Target, the chromosome partitioning protein ParA from Pseudomonas (possibly a single domain): MNNKRRKRIAEICAQIETLKAQLENANSLKDEIEVLQGEEQESFDNLPESLQQGDKGQAMEQAVEALEEAAEQLENGLSAAIDALDEVLASLGNSSNGS

Starting design, a 66-residue minibinder: SKEEIKEAIKALEKLLEAIPSVIPVLIDYYKYHGGGSPKVARLIKKLEEFADEQVESIEKLEEILQ

In silico complex, binder last:
């Protein structure tokens, strides 16, 4: 009885760790969005002032802002999901230890 | 433990809702740059694959609740 329950809990923990790893790997996707944001910002900074103040500069600033917001949304979602999975792991660890 | 798993499902569902907001931004950015960036196209594909993974993750968590 206790060994079977302990083994089932260990299996669930392993499944949760796999899901968590997928989320942690997805932080690289957020980083890639931030790279795009930085590249667009650098391109804007390298424009002559007349182009920065024109339609092209406005579009670049809009792209930078949109990329920033996208990265933030992804980061916030990833962080919340990772934290929630960590709470599951903590709960299962207490069940395994505390009996 | 069931309560924590339910909260994890909610967090994953919220994450899955955020991806439809992110992908259109990248598609617009891809088109804005003339549609020739393999890096942006690959990132869009990675995000789509990640969304599919999260659907499966929710299903796995729902199975654990049984």
């Amino acid at each position: 009885m206790n060994n079977k329950r302990r083994k089932r809990i260990a299996e669930i923990c392993a499944q949760i760790e796999t899901l968590k790893a997928q989320l942690e790997n997805a932080n690289s996707l957020k980083d890639e969005i931030e790279v795009l944001q930085g590249e667009e910002q650098e391109s804007f900074d390298n424009l002559p002032e007349s182009l920065q103040q024109g339609d092209k500069g406005q579009a670049m600033e809009q792209a930078v802002e949109a990329l920033e917001e996208a990265a933030e949304q992804l980061e916030n979602g990833l962080s919340a999901a990772i934290d929630a999975l960590d709470e599951v792991l903590a709960s299962l660890g207490n069940s395994s230890n505390g009996s | 433990s069931k309560e924590e798993i339910k909260e994890a499902i909610k967090a994953l569902e919220k994450l899955l809702e955020a991806i439809p907001s992110v992908i259109p931004v990248l598609i617009d950015y891809y088109k804005y740059h003339g549609g020739g960036s393999p890096k942006v196209a690959r990132l869009i594909k990675k995000l789509e694959e990640f969304a599919d993974e999260q659907v499966e993750s929710i299903e796995k968590l729902e199975e654990i609740l049984q």

The site was a helical surface on the target, lined with leucines and alanines and bordered by the acidic E32, E39, E40 and E87. Both helices of the binder lay along it. Nothing was measured in a laboratory: all structures were predicted, and each outcome was judged from the computed interface.

## Mutant 1: V25A+L43A+F50Y

In the starting design, V25 rested against target A66, L67 and A70, L43 against target L29, E32 and I33, and F50 against target L23, A26, L29 and L78. The modelled interface deteriorated sharply. The binder could no longer be placed reliably; lost nonpolar bulk and a hydroxyl among leucines were both plausible causes.

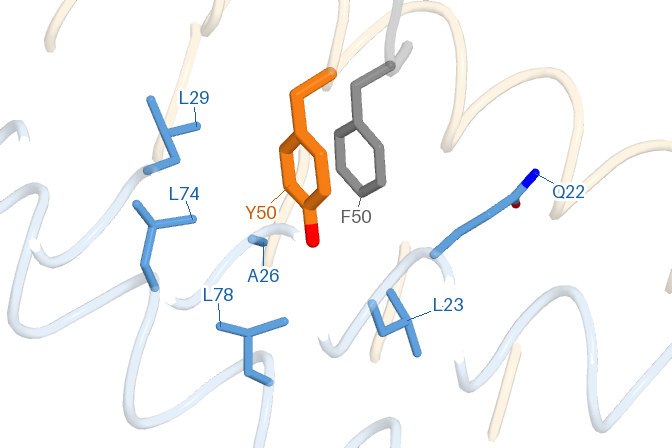
F50Y near target L23, A26, L29 and L78, with the old side chain gray, the new one orange and target residues blue. Each close-up shows one of several predicted models, with close polar atoms joined by dashes; the text goes by what most predictions agree on, which may be fewer bonds.

## Mutant 2: L43V+F50Y+E53D

Binder L43 and F50 both leaned on target L29, while E53 grazed target Q22. This set was predicted to be severely damaging. V43 kept only target E32, Y50 lost target L78, and D53 had no stable partner. Valine was probably too short to replace leucine here.

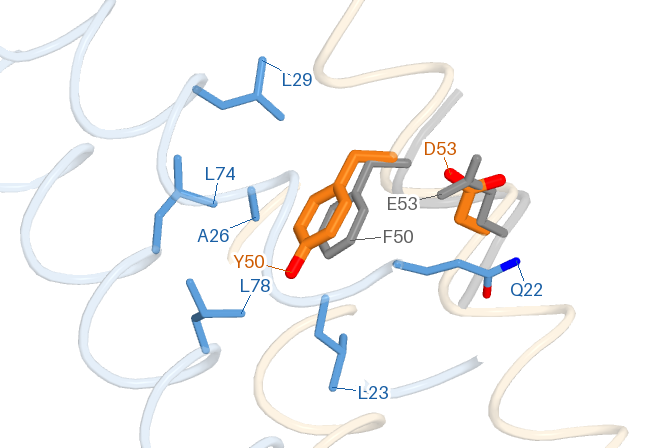
F50Y+E53D with target Q22, L23, A26, L29 and L78.

## Mutant 3: E4D+L26F+Y32W

E4 lay against target E87, V88 and S91, L26 met target I33, and Y32 touched target A63 and hydrogen-bonded to E40. A large deterioration followed in the model. D4 bonded to target S91 but left E87, F26 added target L67 and A70, and W32 met only target A59. Binder V25, Y29 and L43 lost contacts, suggesting that the larger rings displaced their neighbours.

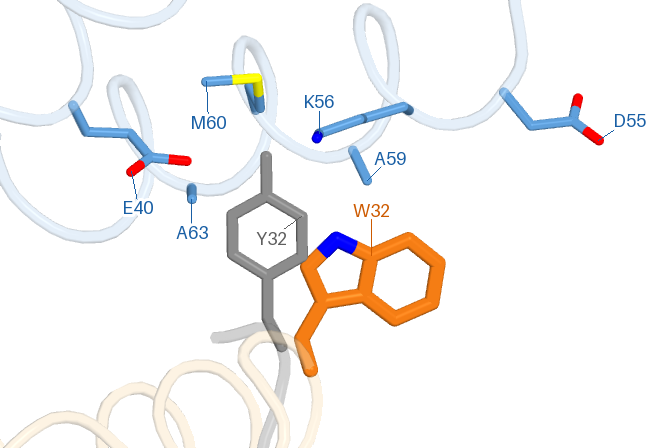
Y32W with target E40, A59 and A63.

## Mutant 4: A11I+L15M+L47P

A11 faced target A81, L15 covered target G77 and L78, and L47 touched target L29. The mutations were predicted to be highly damaging. No reliable binding arrangement emerged. Proline, which breaks backbone hydrogen bonding, may have disrupted the second helix, although its effect was not isolated.

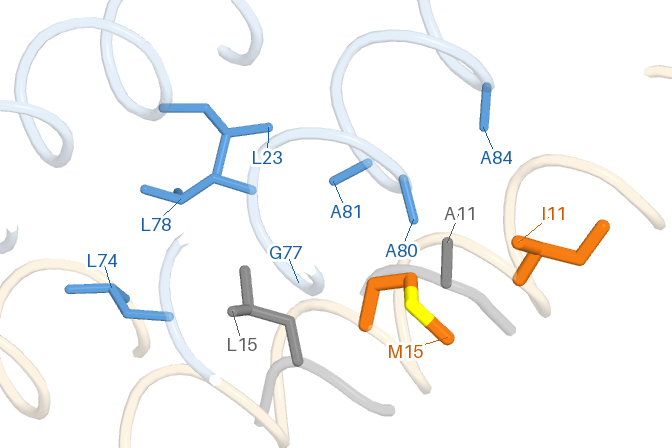
L15M+A11I with target G77, L78 and A81.

## Mutant 5: S21N+V22I+F50L

S21 skimmed target Q73, V22 sat on target A70, and F50 spanned target L23, A26, L29 and L78. The modelled interface improved, and this mutant became the current lead. I22 reached target Q73 and L74 as well as A70, whereas N21 stayed marginal and L50 retained only target A26 and L29. Isoleucine's extra carbon plausibly filled spare room, but the credit could not be divided among the mutations.

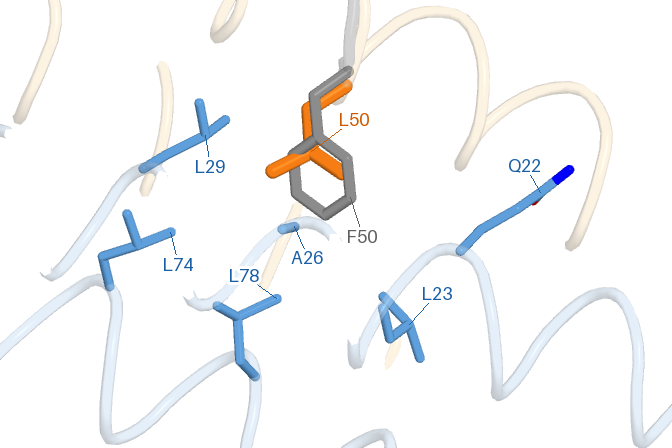
F50L with target L23, A26, L29 and L78.

## Mutant 6: E53I+V55S+K60L

E53 and K60 lightly brushed target Q22 and L19, respectively, and V55 had no lasting contact. Relative to the current lead, the modelled interface deteriorated greatly. I53 settled on target Q22 and L60 on target Q15, but binder E4 lost target V88 and binder L12 lost target L23. Nonpolar contacts with glutamines apparently did not repay the packing lost elsewhere.

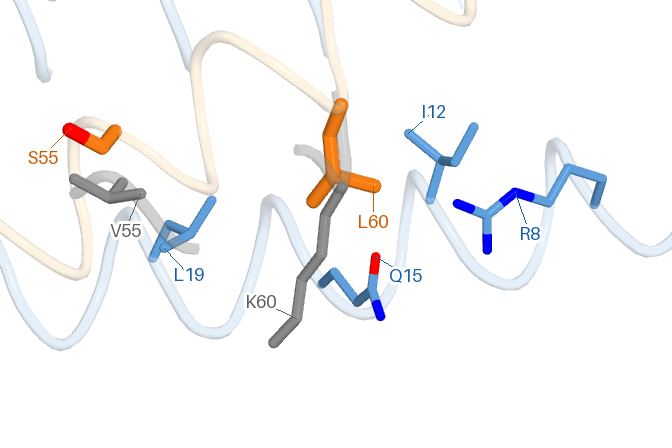
K60L+V55S with target I12, Q15 and L19.

## Mutant 7: A18D+G36R+V40A

A18 just reached target Q73, G36 sat in the loop without a steady partner, and V40 touched target L36. The combination was predicted to be tolerated, with little net change, and was not kept. D18 hydrogen-bonded to target Q73, and binder R42 paired with target E32. However, A40 nearly left target L36, and binder Y29 and Y32 lost their hydrogen bonds to target E40. Gains and losses may have cancelled.

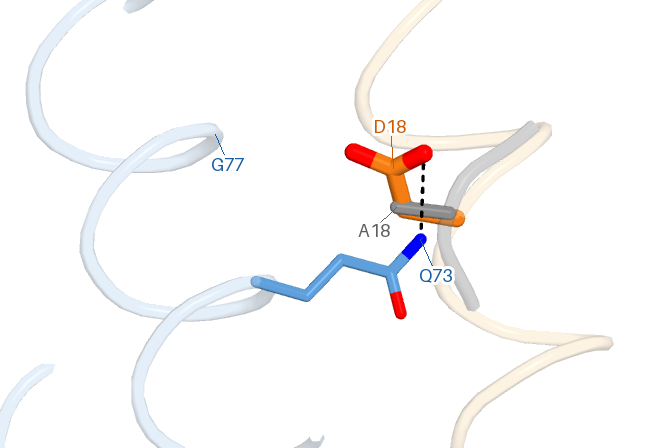
A18D with target Q73 and G77.

## Mutant 8: N21D+I22M+K39Q

N21 grazed target Q73, I22 covered target A70, Q73 and L74, and K39 formed a salt bridge with target E39. Heavy damage was predicted. M22 kept the same partners, but Q39 lost the bridge and binder Y32 lost its hydrogen bond to target E40. A more negative binder probably suited this acidic site poorly.

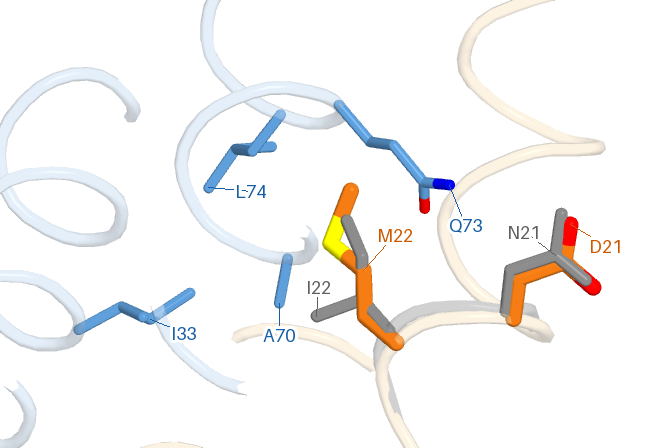
I22M+N21D with target A70, Q73 and L74.

## Mutant 9: E4D+I22L+L43P

E4 contacted target E87, V88 and S91; I22, target A70, Q73 and L74; and L43, target L29, E32 and I33. Here the modelled interface deteriorated steeply. L22 preserved its partners, but D4 again left target E87 and P43 held only target L29. Binder L12, L15 and L50 also lost contacts, as might follow from a proline distorting the helix.

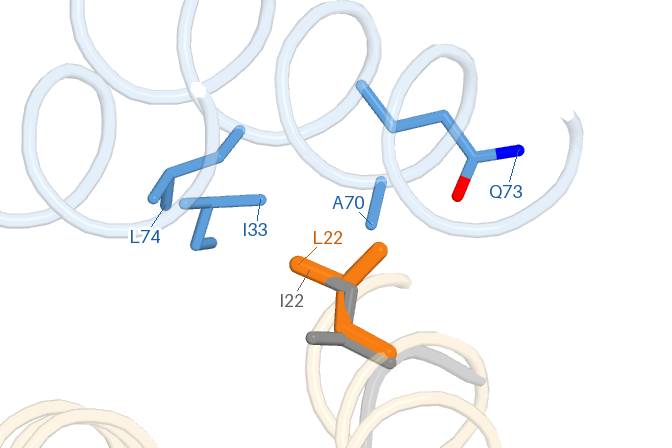
I22L with target A70, Q73 and L74.

## Mutant 10: S1P+A18D+L26V

In the current lead these residues made only glancing contacts: S1 with target S91 and L92, A18 with target Q73, and L26 with target I33, L36 and L67. The mutations were predicted to be advantageous, and all were carried forward. P1 rested on target L92, D18 hydrogen-bonded to target Q73, and V26 settled against target I33. Binder L61 also gained target L85. A18D had brought no net gain within mutant 7, so the benefit likely depended on its companions.

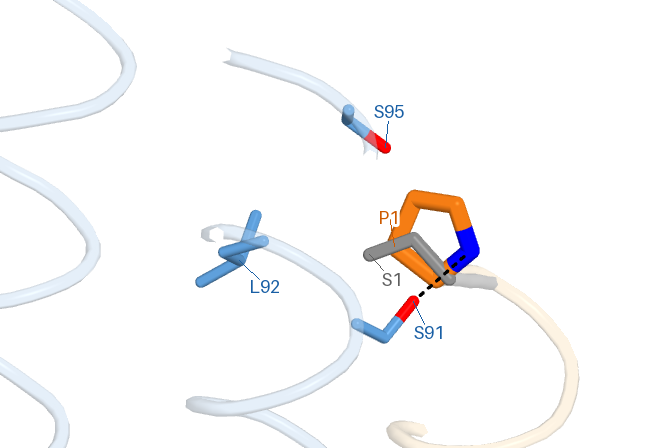
S1P with target S91, L92 and S95.

## Mutant 11: E7N+P38E+E53I

E7 brushed target A84, E53 brushed target Q22, and P38 had no stable contact. Against the new lead, the modelled interface deteriorated. I53 engaged target Q22, while binder D18 lost its hydrogen bond to target Q73. Contacts at the mutated positions did not explain the decline.

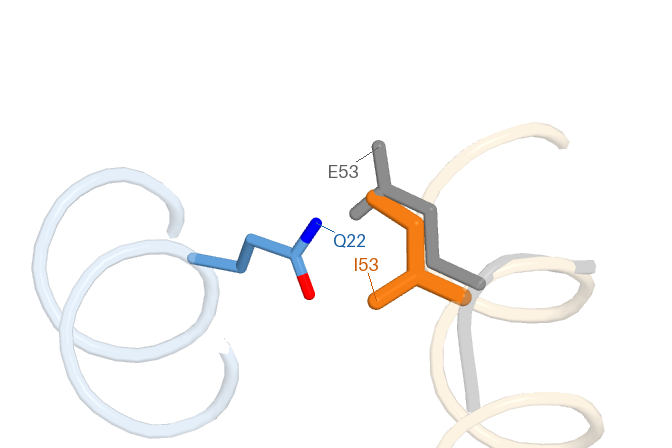
E53I with target Q22.

## Mutant 12: A11E+L12F+I22N

A11 touched target A81, L12 met target L23, and I22 lay across target A70, Q73 and L74. The prediction was strongly damaging. F12 spread to target L19, A81 and L85, but E11 made no steady contact and binder E4 lost its packing. N22 hydrogen-bonded to target Q73 while abandoning A70 and L74, probably a poor exchange on a largely nonpolar patch.

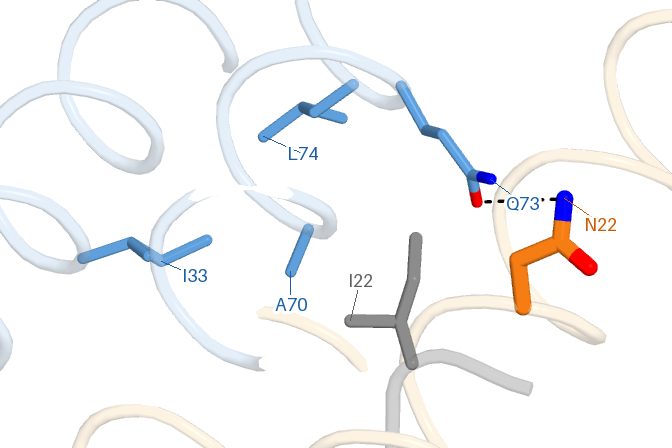
I22N with target A70, Q73 and L74.

## Mutant 13: Y32K+H33L+L61Y

Y32 now leaned on target A59, H33 hydrogen-bonded to target E40, and L61 bridged target L19 and L85. The modelled interface deteriorated drastically. K32 formed a salt bridge with target E40, but L33 lost contact, Y61 traded target L85 for I16, and binder D18 left target Q73. The missing histidine bond and the bulkier tyrosine may both have shifted the binder.

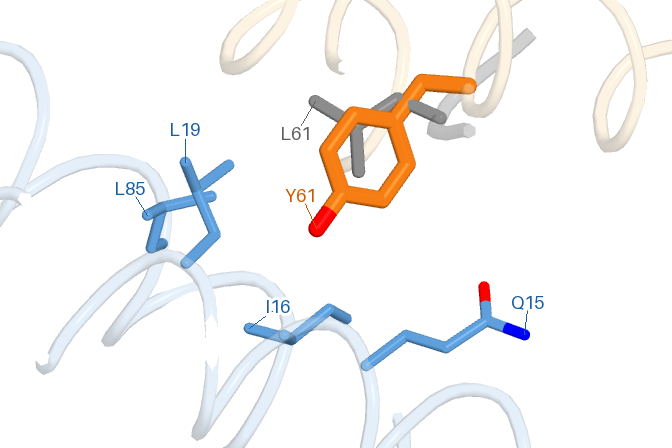
L61Y with target I16, L19 and L85.

## Mutant 14: E4R+A8D+L61M

E4 touched target E87 and V88 and hydrogen-bonded to S91; A8 faced target A84; L61 met target L19 and L85. Together the mutations were predicted to be very damaging. R4 disengaged, M61 touched only target I16, and D8 came close to target E87. Repulsion between those acids plausibly compounded the lost packing.

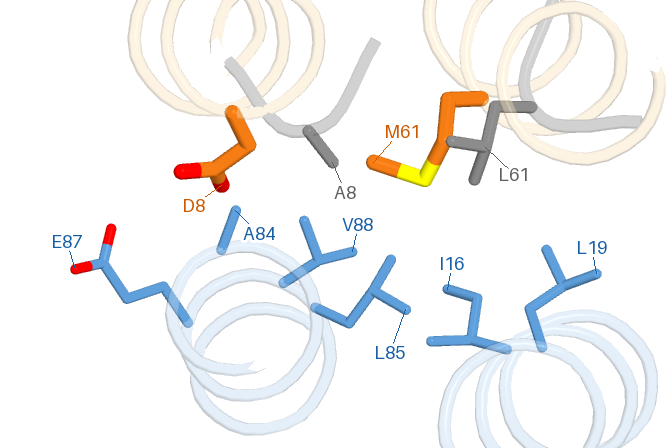
L61M+A8D with target I16, L19, A84, L85 and E87.

## Mutant 15: E4K+L43Y+L47K

E4 adjoined target E87, V88 and S91, L43 covered target L29, E32 and I33, and L47 also met target L29. Deterioration of the modelled interface was severe. Although K4 gained a salt bridge to target E87, Y43 lost target I33 and K47 disengaged. Binder K39, V40 and L50 lost contacts too, suggesting that the new charge pair could not offset a loosened second helix.

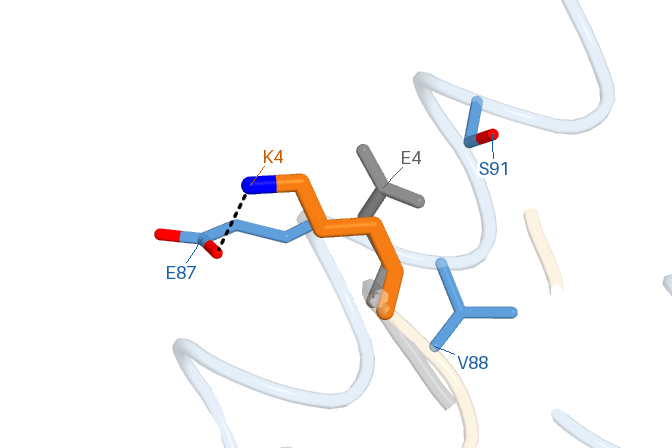
E4K with target E87, V88 and S91.

## Mutant 16: P1L+E7V+A8L

P1 sat on target L92, and A8 on target A84, which binder E7 only skimmed. These changes were predicted to be damaging. L1 added a backbone hydrogen bond to target S91, and L8 reached target L85 and V88. Yet binder L12 and L61 lost their packing, perhaps because the larger residue at position 8 held them away from the surface.

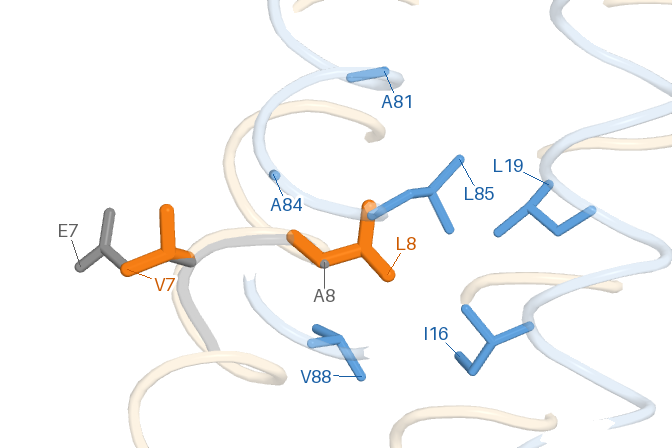
A8L+E7V with target A84, L85 and V88.

## Mutant 17: E17G+I22A+Q66S

Neither E17 nor Q66 had a steady partner, whereas I22 contacted target A70, Q73 and L74. In the model, the interface deteriorated. A22 scarcely reached target A70, and binder D18 lost target Q73. Alanine was probably too small for this patch, and glycine may have made the helix less stable.

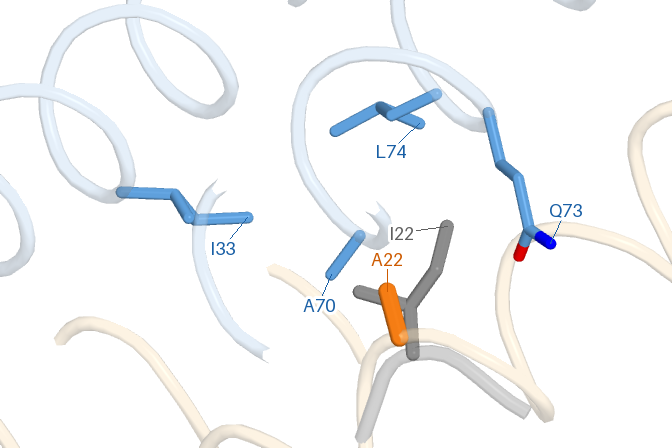
I22A with target A70, Q73 and L74.

## What the predictions favored

The best design was mutant 10: PKEEIKEAIKALEKLLEDIPNIIPVVIDYYKYHGGGSPKVARLIKKLEELADEQVESIEKLEEILQ

It carried S1P+A18D+S21N+V22I+L26V+F50L, and its confidently modelled interface was greatly improved over the start.

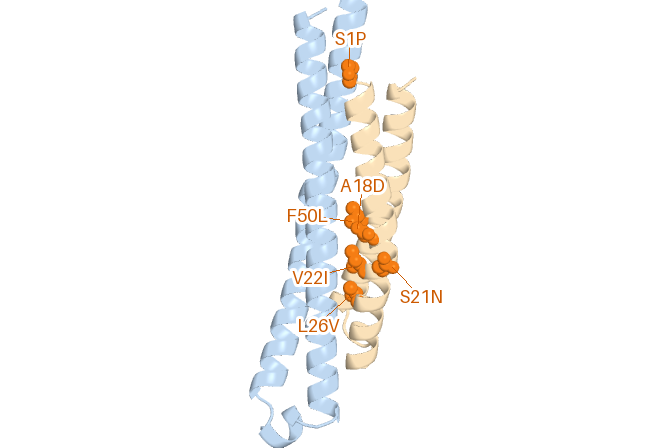
The final complex, with the target pale blue, the binder pale orange and side chains that differ from the start as orange spheres.

The predictions favored a stripe of medium-sized aliphatic side chains. On the binder's first helix, I22 covered target A70, Q73 and L74, supported by binder L12, L15, V25 and V26. On the second, L43, L47 and L50 gathered around target L29, and L61 bridged target L19 and L85. Small residues at binder positions 8 and 11 suited the close approach to target A84 and A81.

Polar contacts bordered this stripe in the favored design: binder E4 with target S91, D18 with target Q73, H33 with target E40, K39 with target E39, and K46 with target E32.

The predictions disfavored mutants with proline at binder position 43 or 47, a shortened L43, a tiny or polar residue at 22, an acid at 8, or aromatic rings replacing interface leucines. Because mutations always came in groups, each of these preferences remained an inference. New contacts generally fared poorly when they came at the expense of the existing nonpolar packing.